The target was a putative bacteriophage protein from Buttiauxella gaviniae, possibly a single domain of it: MKFTMRKKRDWKAWFEVGVFKRVVVLRNHEINRWQIMGLCATGAPVFIEAARGKCQIRAWTDFNQLALFLEAIGVQRYEVHNKATVSA

The starting binder was a 94-residue minibinder: HESSEEIEAAIEAVKEILKALIMLLEALSILIEYLKKSGSGISPEIIETLKRMYRAAATLFRIFMELLVQLIAQLDDDDDDDDEEEERRRRRRQ

Folding the sequences together gives this model.
Amino acid sequence: MKFTMRKKRDWKAWFEVGVFKRVVVLRNHEINRWQIMGLCATGAPVFIEAARGKCQIRAWTDFNQLALFLEAIGVQRYEVHNKATVSA
Amino acid sequence: HESSEEIEAAIEAVKEILKALIMLLEALSILIEYLKKSGSGISPEIIETLKRMYRAAATLFRIFMELLVQLIAQLDDDDDDDDEEEERRRRRRQ
């Protein structure tokens, strides 16, 4: 399955014009880090690509730094989804 | 070299175009879905024309979205790298 990612500047531009209906912070338990995604009206996820390295999704170890990052680019509301519980 | 004020004005114009295109795409999507579901007797030619309009608007959206990103890049040289690099430096020092 393919997923979309964009560098910070592109992702911010998409956010500013209203492409994303929701912003979701997802806990990735496999790497014990948080990742940011914008959800389009179709529900398609768009992640933020790391500035270094190609095709790597940017992830944060420190949630406070992630929150400051979102504030700095102008995101005022977001959801936090923990992936901790998978019901059988 | 174009001035930053000229680039910023172009950015704002493109943002307004993109916002309008998003509204148009959403409205067309709603209308097309309604006409398909309602069994309203609306001719298939009209529905197909609306679908073509949707695809054309989607193409324009992609073009202007790429233009917006390029214009913003002319103003924002290193902000992204600075934030990520500073976070990495903090981790290394700890």

The site had a largely nonpolar patch, formed by target W14, V17, G18 and V19, with charged residues around it. Binder helix 1 met this patch through K15, L18 and I22, and helix 2 through F61 and M65. The highly charged helix 3 reached toward target K8, R52 and R58.

All structures and changes in binding described here were computed, not measured. Each candidate carried one replacement and was compared with the template, meaning the best design up to that point.

The first candidate changed F to Q at position 61, in helix 2, where the phenyl ring had rested against target V19. This was expected to improve binding greatly, and it became the template. Q61 only grazed V19, but binder M65 now lay against that valine and made a backbone hydrogen bond to target W14, while binder E66 formed a salt bridge with target R6. Binder K15 lost its salt bridge to target E16, and binder I22 its contact with V17. Trading an aromatic ring for an amide beside a valine would normally cost nonpolar contact, so I suspect the ring had kept helix 2 from settling against the target.

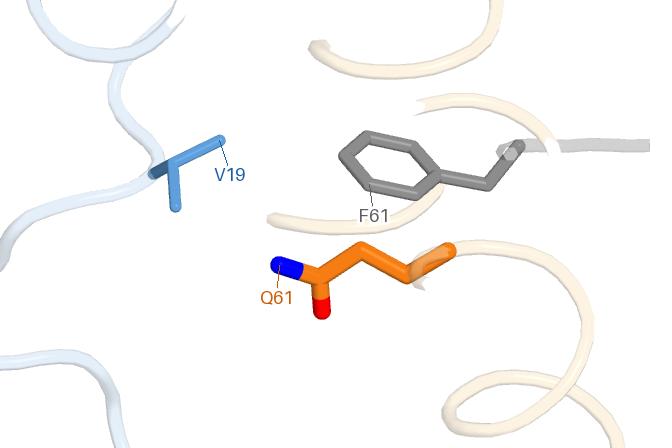
F to Q at position 61 beside target V19, with the old side chain in gray, the new one in orange and target residues in blue. These views use one predicted model apiece and draw its polar contacts as dashes; the text goes by what most predictions agree on, which may be fewer bonds.

Next came K to L at position 15, in helix 1, where the lysine lay against target V17. With leucine in place, predicted binding fell sharply, and the template was kept. L15 still touched V17, while distant contacts from binder D78 to target K7 and binder D80 to target K8 disappeared. Lysine offers both a hydrocarbon stem and a charged tip, which may suit a spot next to the acidic target E16. The template had no salt bridge there, however, so the local contacts did not explain the size of the loss.

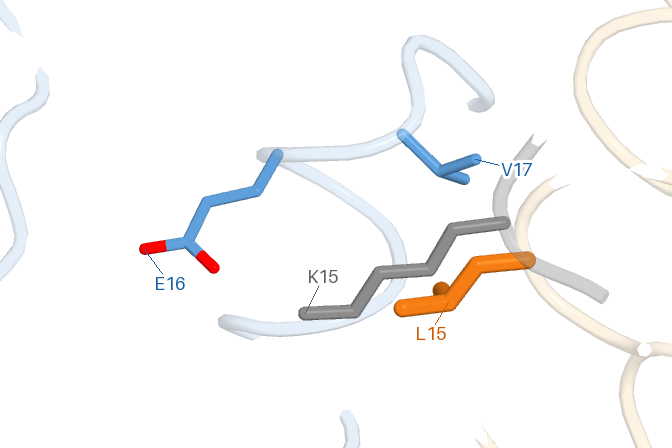
K to L at position 15, with target E16 and V17.

The same lysine, in contact with V17, was then changed from K to Y at position 15. The predicted outcome was a loss of affinity, and K15 again stayed. Tyrosine reached V17, but the binder sat differently: its K19 left V17, its D78 left target K7, and its D80 lost a hydrogen bond to the backbone of target K8. Both replacements had removed a positive charge and added bulk closer to the backbone, and either feature could have been responsible.

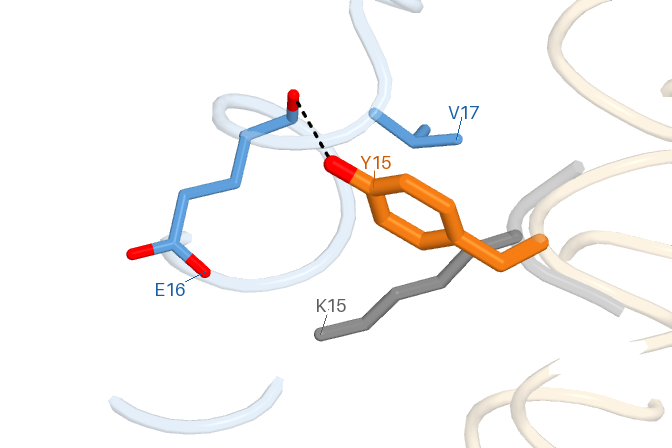
K to Y at position 15, with target E16 and V17.

The following candidate changed E to D at position 85, a helix 3 residue with no consistent target contact in this template. The variant was predicted to bind about as well and was not adopted. The shorter aspartate found no partner either. The links from binder D78 and D80 to target K7 and K8 vanished here too, at no apparent cost, which made them an unlikely explanation for the losses at position 15.

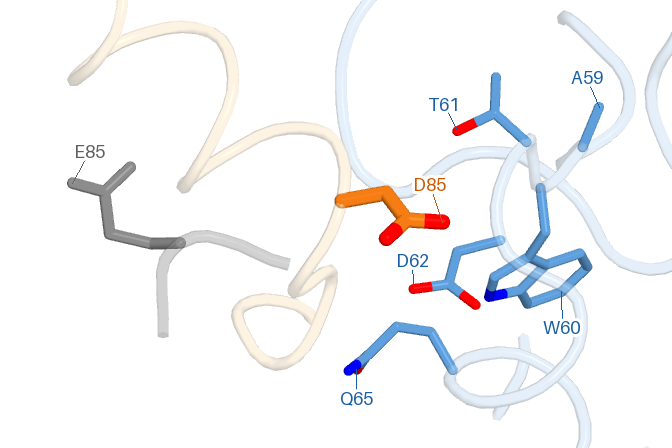
E to D at position 85, with the old binder laid onto the new pose and target A59, W60, T61, D62 and Q65 drawn.

Nearby, D to T at position 83 removed a carboxylate that had formed salt bridges with target K8 and R58. This was expected to leave binding as it was, and the template stood. Threonine made no lasting contact, and the D78 and D80 links dropped out again. These ion pairs seemed to contribute little, perhaps because water competes well for exposed charges.

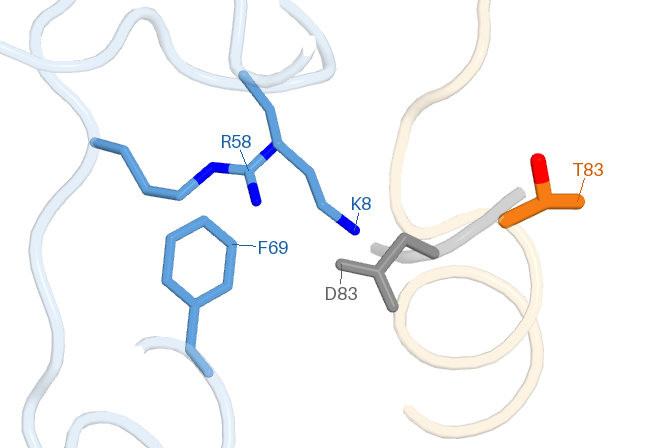
D to T at position 83, with target K8, R58 and F69.

Back in helix 1, I to V at position 22 trimmed a side chain that sat against target G18 and V19. With valine in place, predicted binding rose, and this candidate became the template. V22 kept both contacts, and binder Q61 now made fuller contact with V19. Glycine has no side chain and lets a neighboring helix come close, so losing one carbon probably allowed a snugger fit while keeping the surface nonpolar.

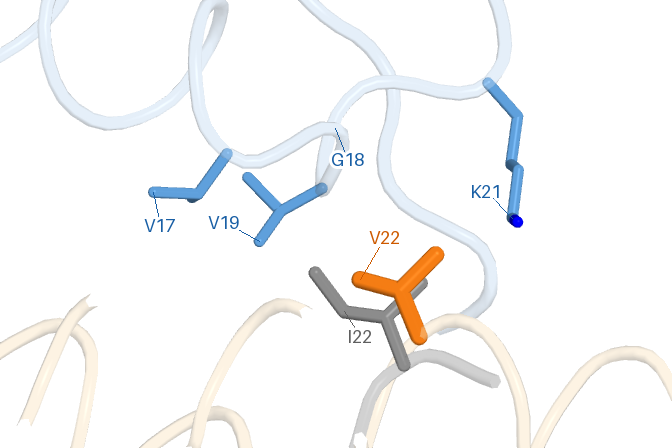
I to V at position 22, with target V17, G18, V19 and K21.

In the loop before helix 3, D to N at position 77 altered a residue that made a backbone hydrogen bond to target R9. No real change in affinity was predicted, and D77 was retained. Asparagine, similar in shape but neutral, held no regular contact with the target. Apparently neither the charge nor that hydrogen bond was essential.

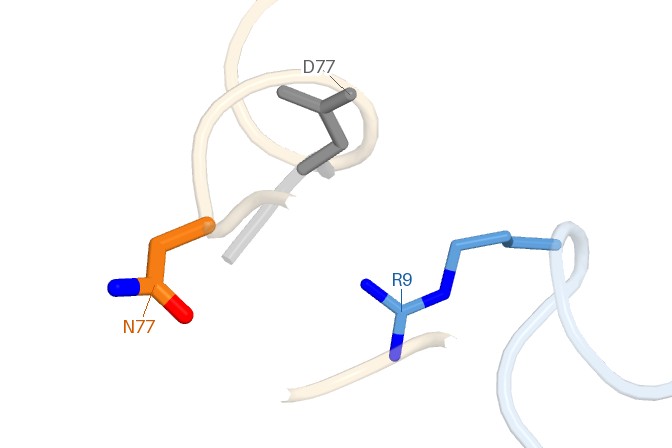
D to N at position 77, with target R9.

D to T at position 83 was then tried on the V22 template, where the aspartate only brushed target R58. The variant was again modelled as binding about equally well and was set aside. T83 stayed clear of the target. Getting the same result on both templates strengthened the case that this acid was dispensable.

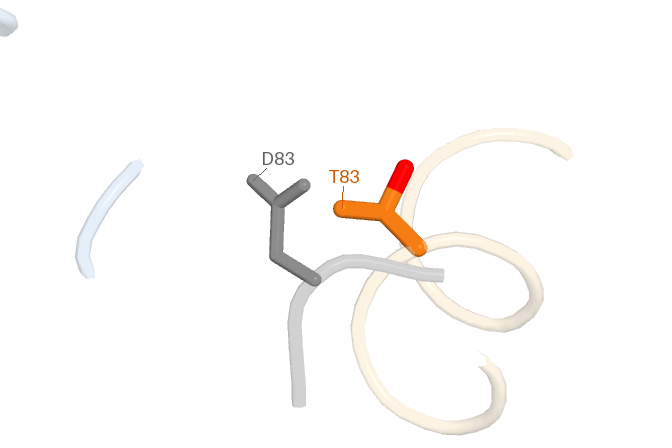
D to T at position 83, with the old binder laid onto the new pose and no target residue near enough to draw.

Another candidate changed L to P at position 68, in helix 2, where leucine made glancing contact with target A13 and W14. This was expected to weaken binding severely, and the template was kept. The variant could not be placed on the target with confidence, so there were no new contacts to interpret. Proline lacks the backbone NH that a helix needs, and it probably distorted the stretch carrying binder M65 and V69, which both faced W14.

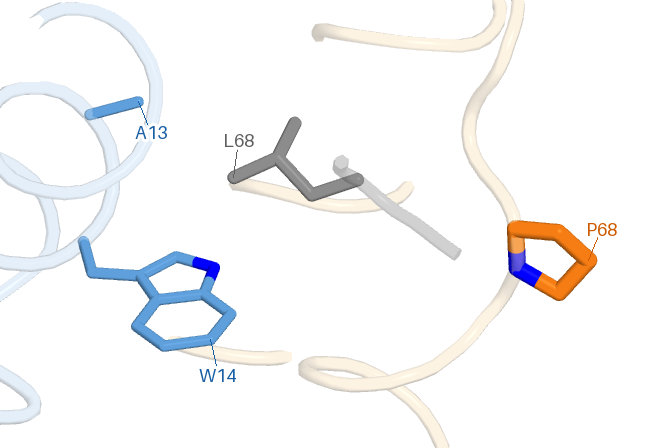
L to P at position 68, with the variant laid onto the earlier design's pose and target A13 and W14 drawn.

In helix 1, E to D at position 26 shortened an acid that formed a salt bridge with target K21. With aspartate in place, predicted binding stayed level, so E26 remained. D26 kept the charge but scarcely reached the lysine, suggesting that a close ion pair at this edge of the patch added little.

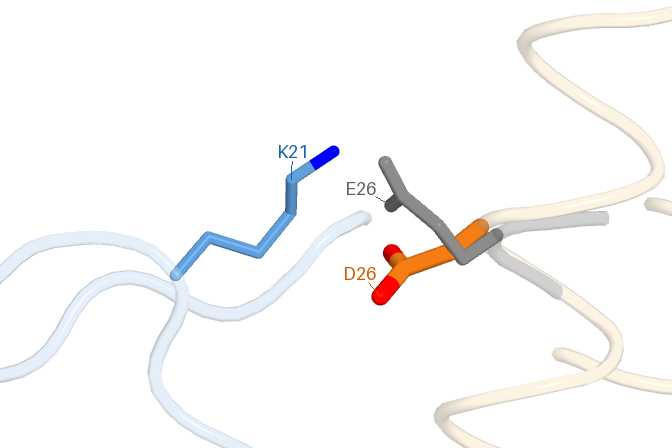
E to D at position 26, with target K21.

Then came R to N at position 62, in helix 2, where the arginine hydrogen-bonded to target T42. The prediction was essentially unchanged affinity, and the template stood. The much shorter asparagine made no persistent contact. A threonine hydroxyl can bond to water instead, which may be why the loss was tolerated.

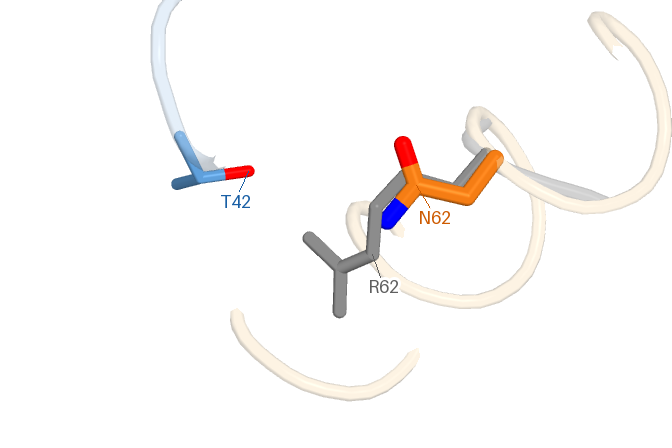
R to N at position 62, with target T42.

Near the end of helix 3, R to K at position 90 replaced an arginine lying against target Q65. This variant was predicted to bind about as well as the template and was not taken forward. Lysine just skimmed Q65, and binder D76 gained a backbone hydrogen bond to target R9. Either the changes offset each other or both were minor.

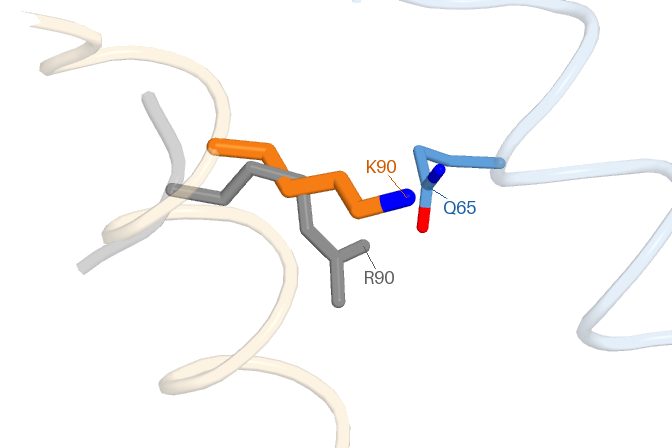
R to K at position 90, with target Q65.

In the loop, D to N at position 78 neutralized the salt-bridge partner of target K7. This was expected to make little difference to binding, and D78 was kept. N78 had no stable contact, while binder D76 formed a salt bridge with target R9. In so acidic a segment, one carboxylate could plausibly make up for another.

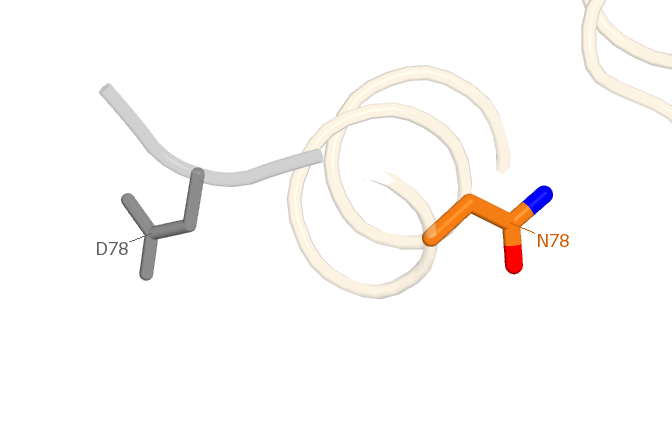
D to N at position 78, with the old binder laid onto the new pose and no target residue near enough to draw.

The next candidate changed E to P at position 84, in helix 3. The glutamate had rested against target A50 and R58, hydrogen-bonded to the backbone of A51 and formed a salt bridge with R58. With proline in place, predicted binding held steady, and the template was unchanged. P84 kept none of those contacts, and the binder moved on the target. Tolerance of proline here, in contrast to position 68, suggested that helix 3 carried little of the interface despite its detailed contacts.

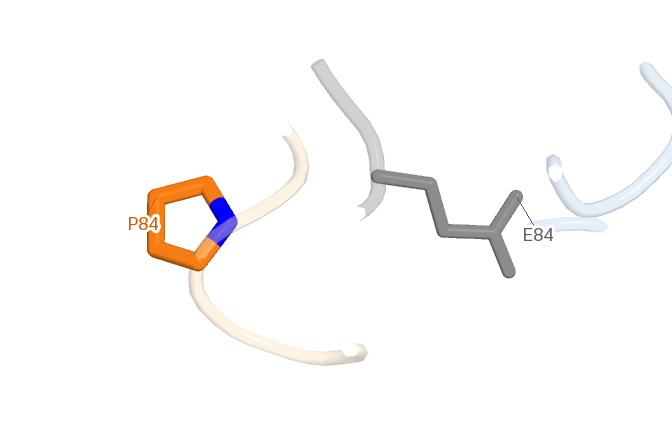
E to P at position 84, with the old binder laid onto the new pose and no target residue near enough to draw.

In helix 1, K to M at position 19 replaced another lysine lying against target V17. The computed affinity was about the same, and K19 stayed. Methionine preserved the contact, and binder D83 gained a salt bridge with target R58. Both side chains are long and unbranched, so the contact probably relied on the lysine's stem more than its charge.

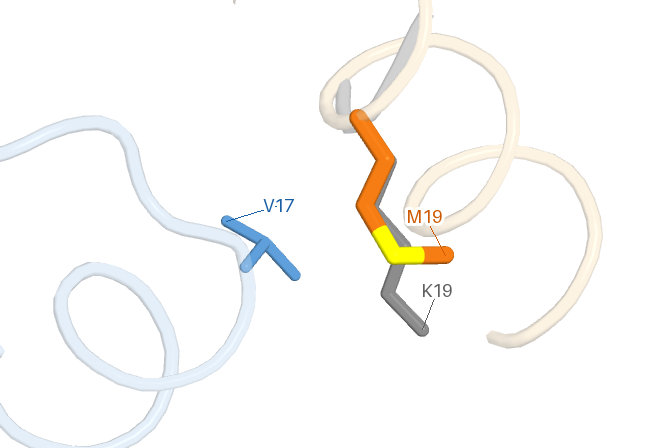
K to M at position 19, with target V17.

R to L at position 90 again changed the arginine next to target Q65, this time removing its charge. The variant was predicted to bind much like the template and was not adopted. Leucine made no sustained contact. Together with the lysine result, this implied that neither the charge nor the contact with Q65 mattered much.

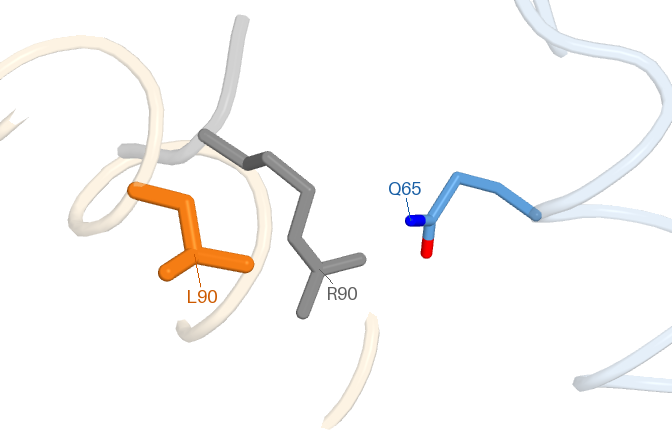
R to L at position 90, with target Q65.

A further candidate changed E to Q at position 85, where the glutamate in this template formed a salt bridge with target R52. This was expected to leave binding about level, and E85 was retained. The neutral glutamine only brushed R52. As with aspartate earlier, the identity of this residue seemed unimportant.

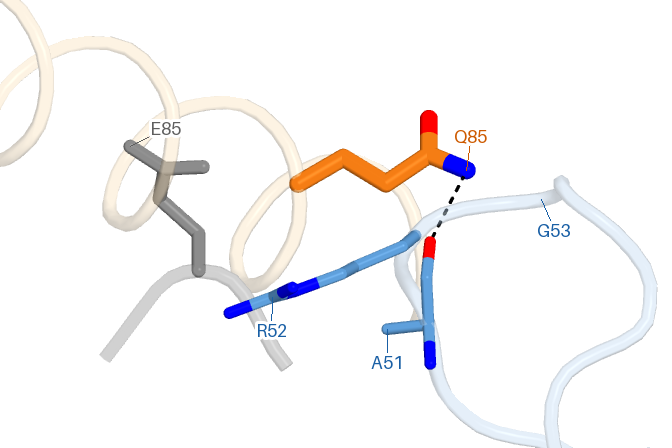
E to Q at position 85, with the old binder laid onto the new pose and target A51, R52 and G53 drawn.

The best design overall carried F to Q at position 61 and I to V at position 22. It had a confidently modelled interface and was predicted to bind far better than the starting binder. Its sequence was: HESSEEIEAAIEAVKEILKALVMLLEALSILIEYLKKSGSGISPEIIETLKRMYRAAATLQRIFMELLVQLIAQLDDDDDDDDEEEERRRRRRQ

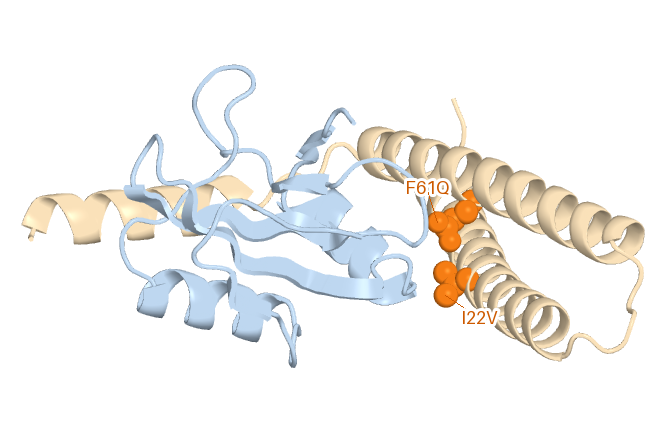
The whole final complex, with the target in pale blue, the binder in pale orange and the side chains that differ from the start as orange spheres.

Taken together, the predictions favored a close fit of helices 1 and 2 against target W14, V17, G18 and V19. Around V19 they preferred trimmer binder side chains, with valine over isoleucine at 22 and glutamine over phenylalanine at 61. Beside V17 they favored lysine at 15, while either lysine or methionine served at 19. Binder L18 on V17, M65 across W14, V19 and C40, and V69 on D10 and W14 supplied further nonpolar contact, although none was varied. The individual polar contacts at binder positions 26, 62, 77, 78, 83, 84, 85 and 90 appeared dispensable when changed one at a time. What the predictions argued against was extra bulk beside V19, leucine or tyrosine at 15, and proline in the part of helix 2 facing W14.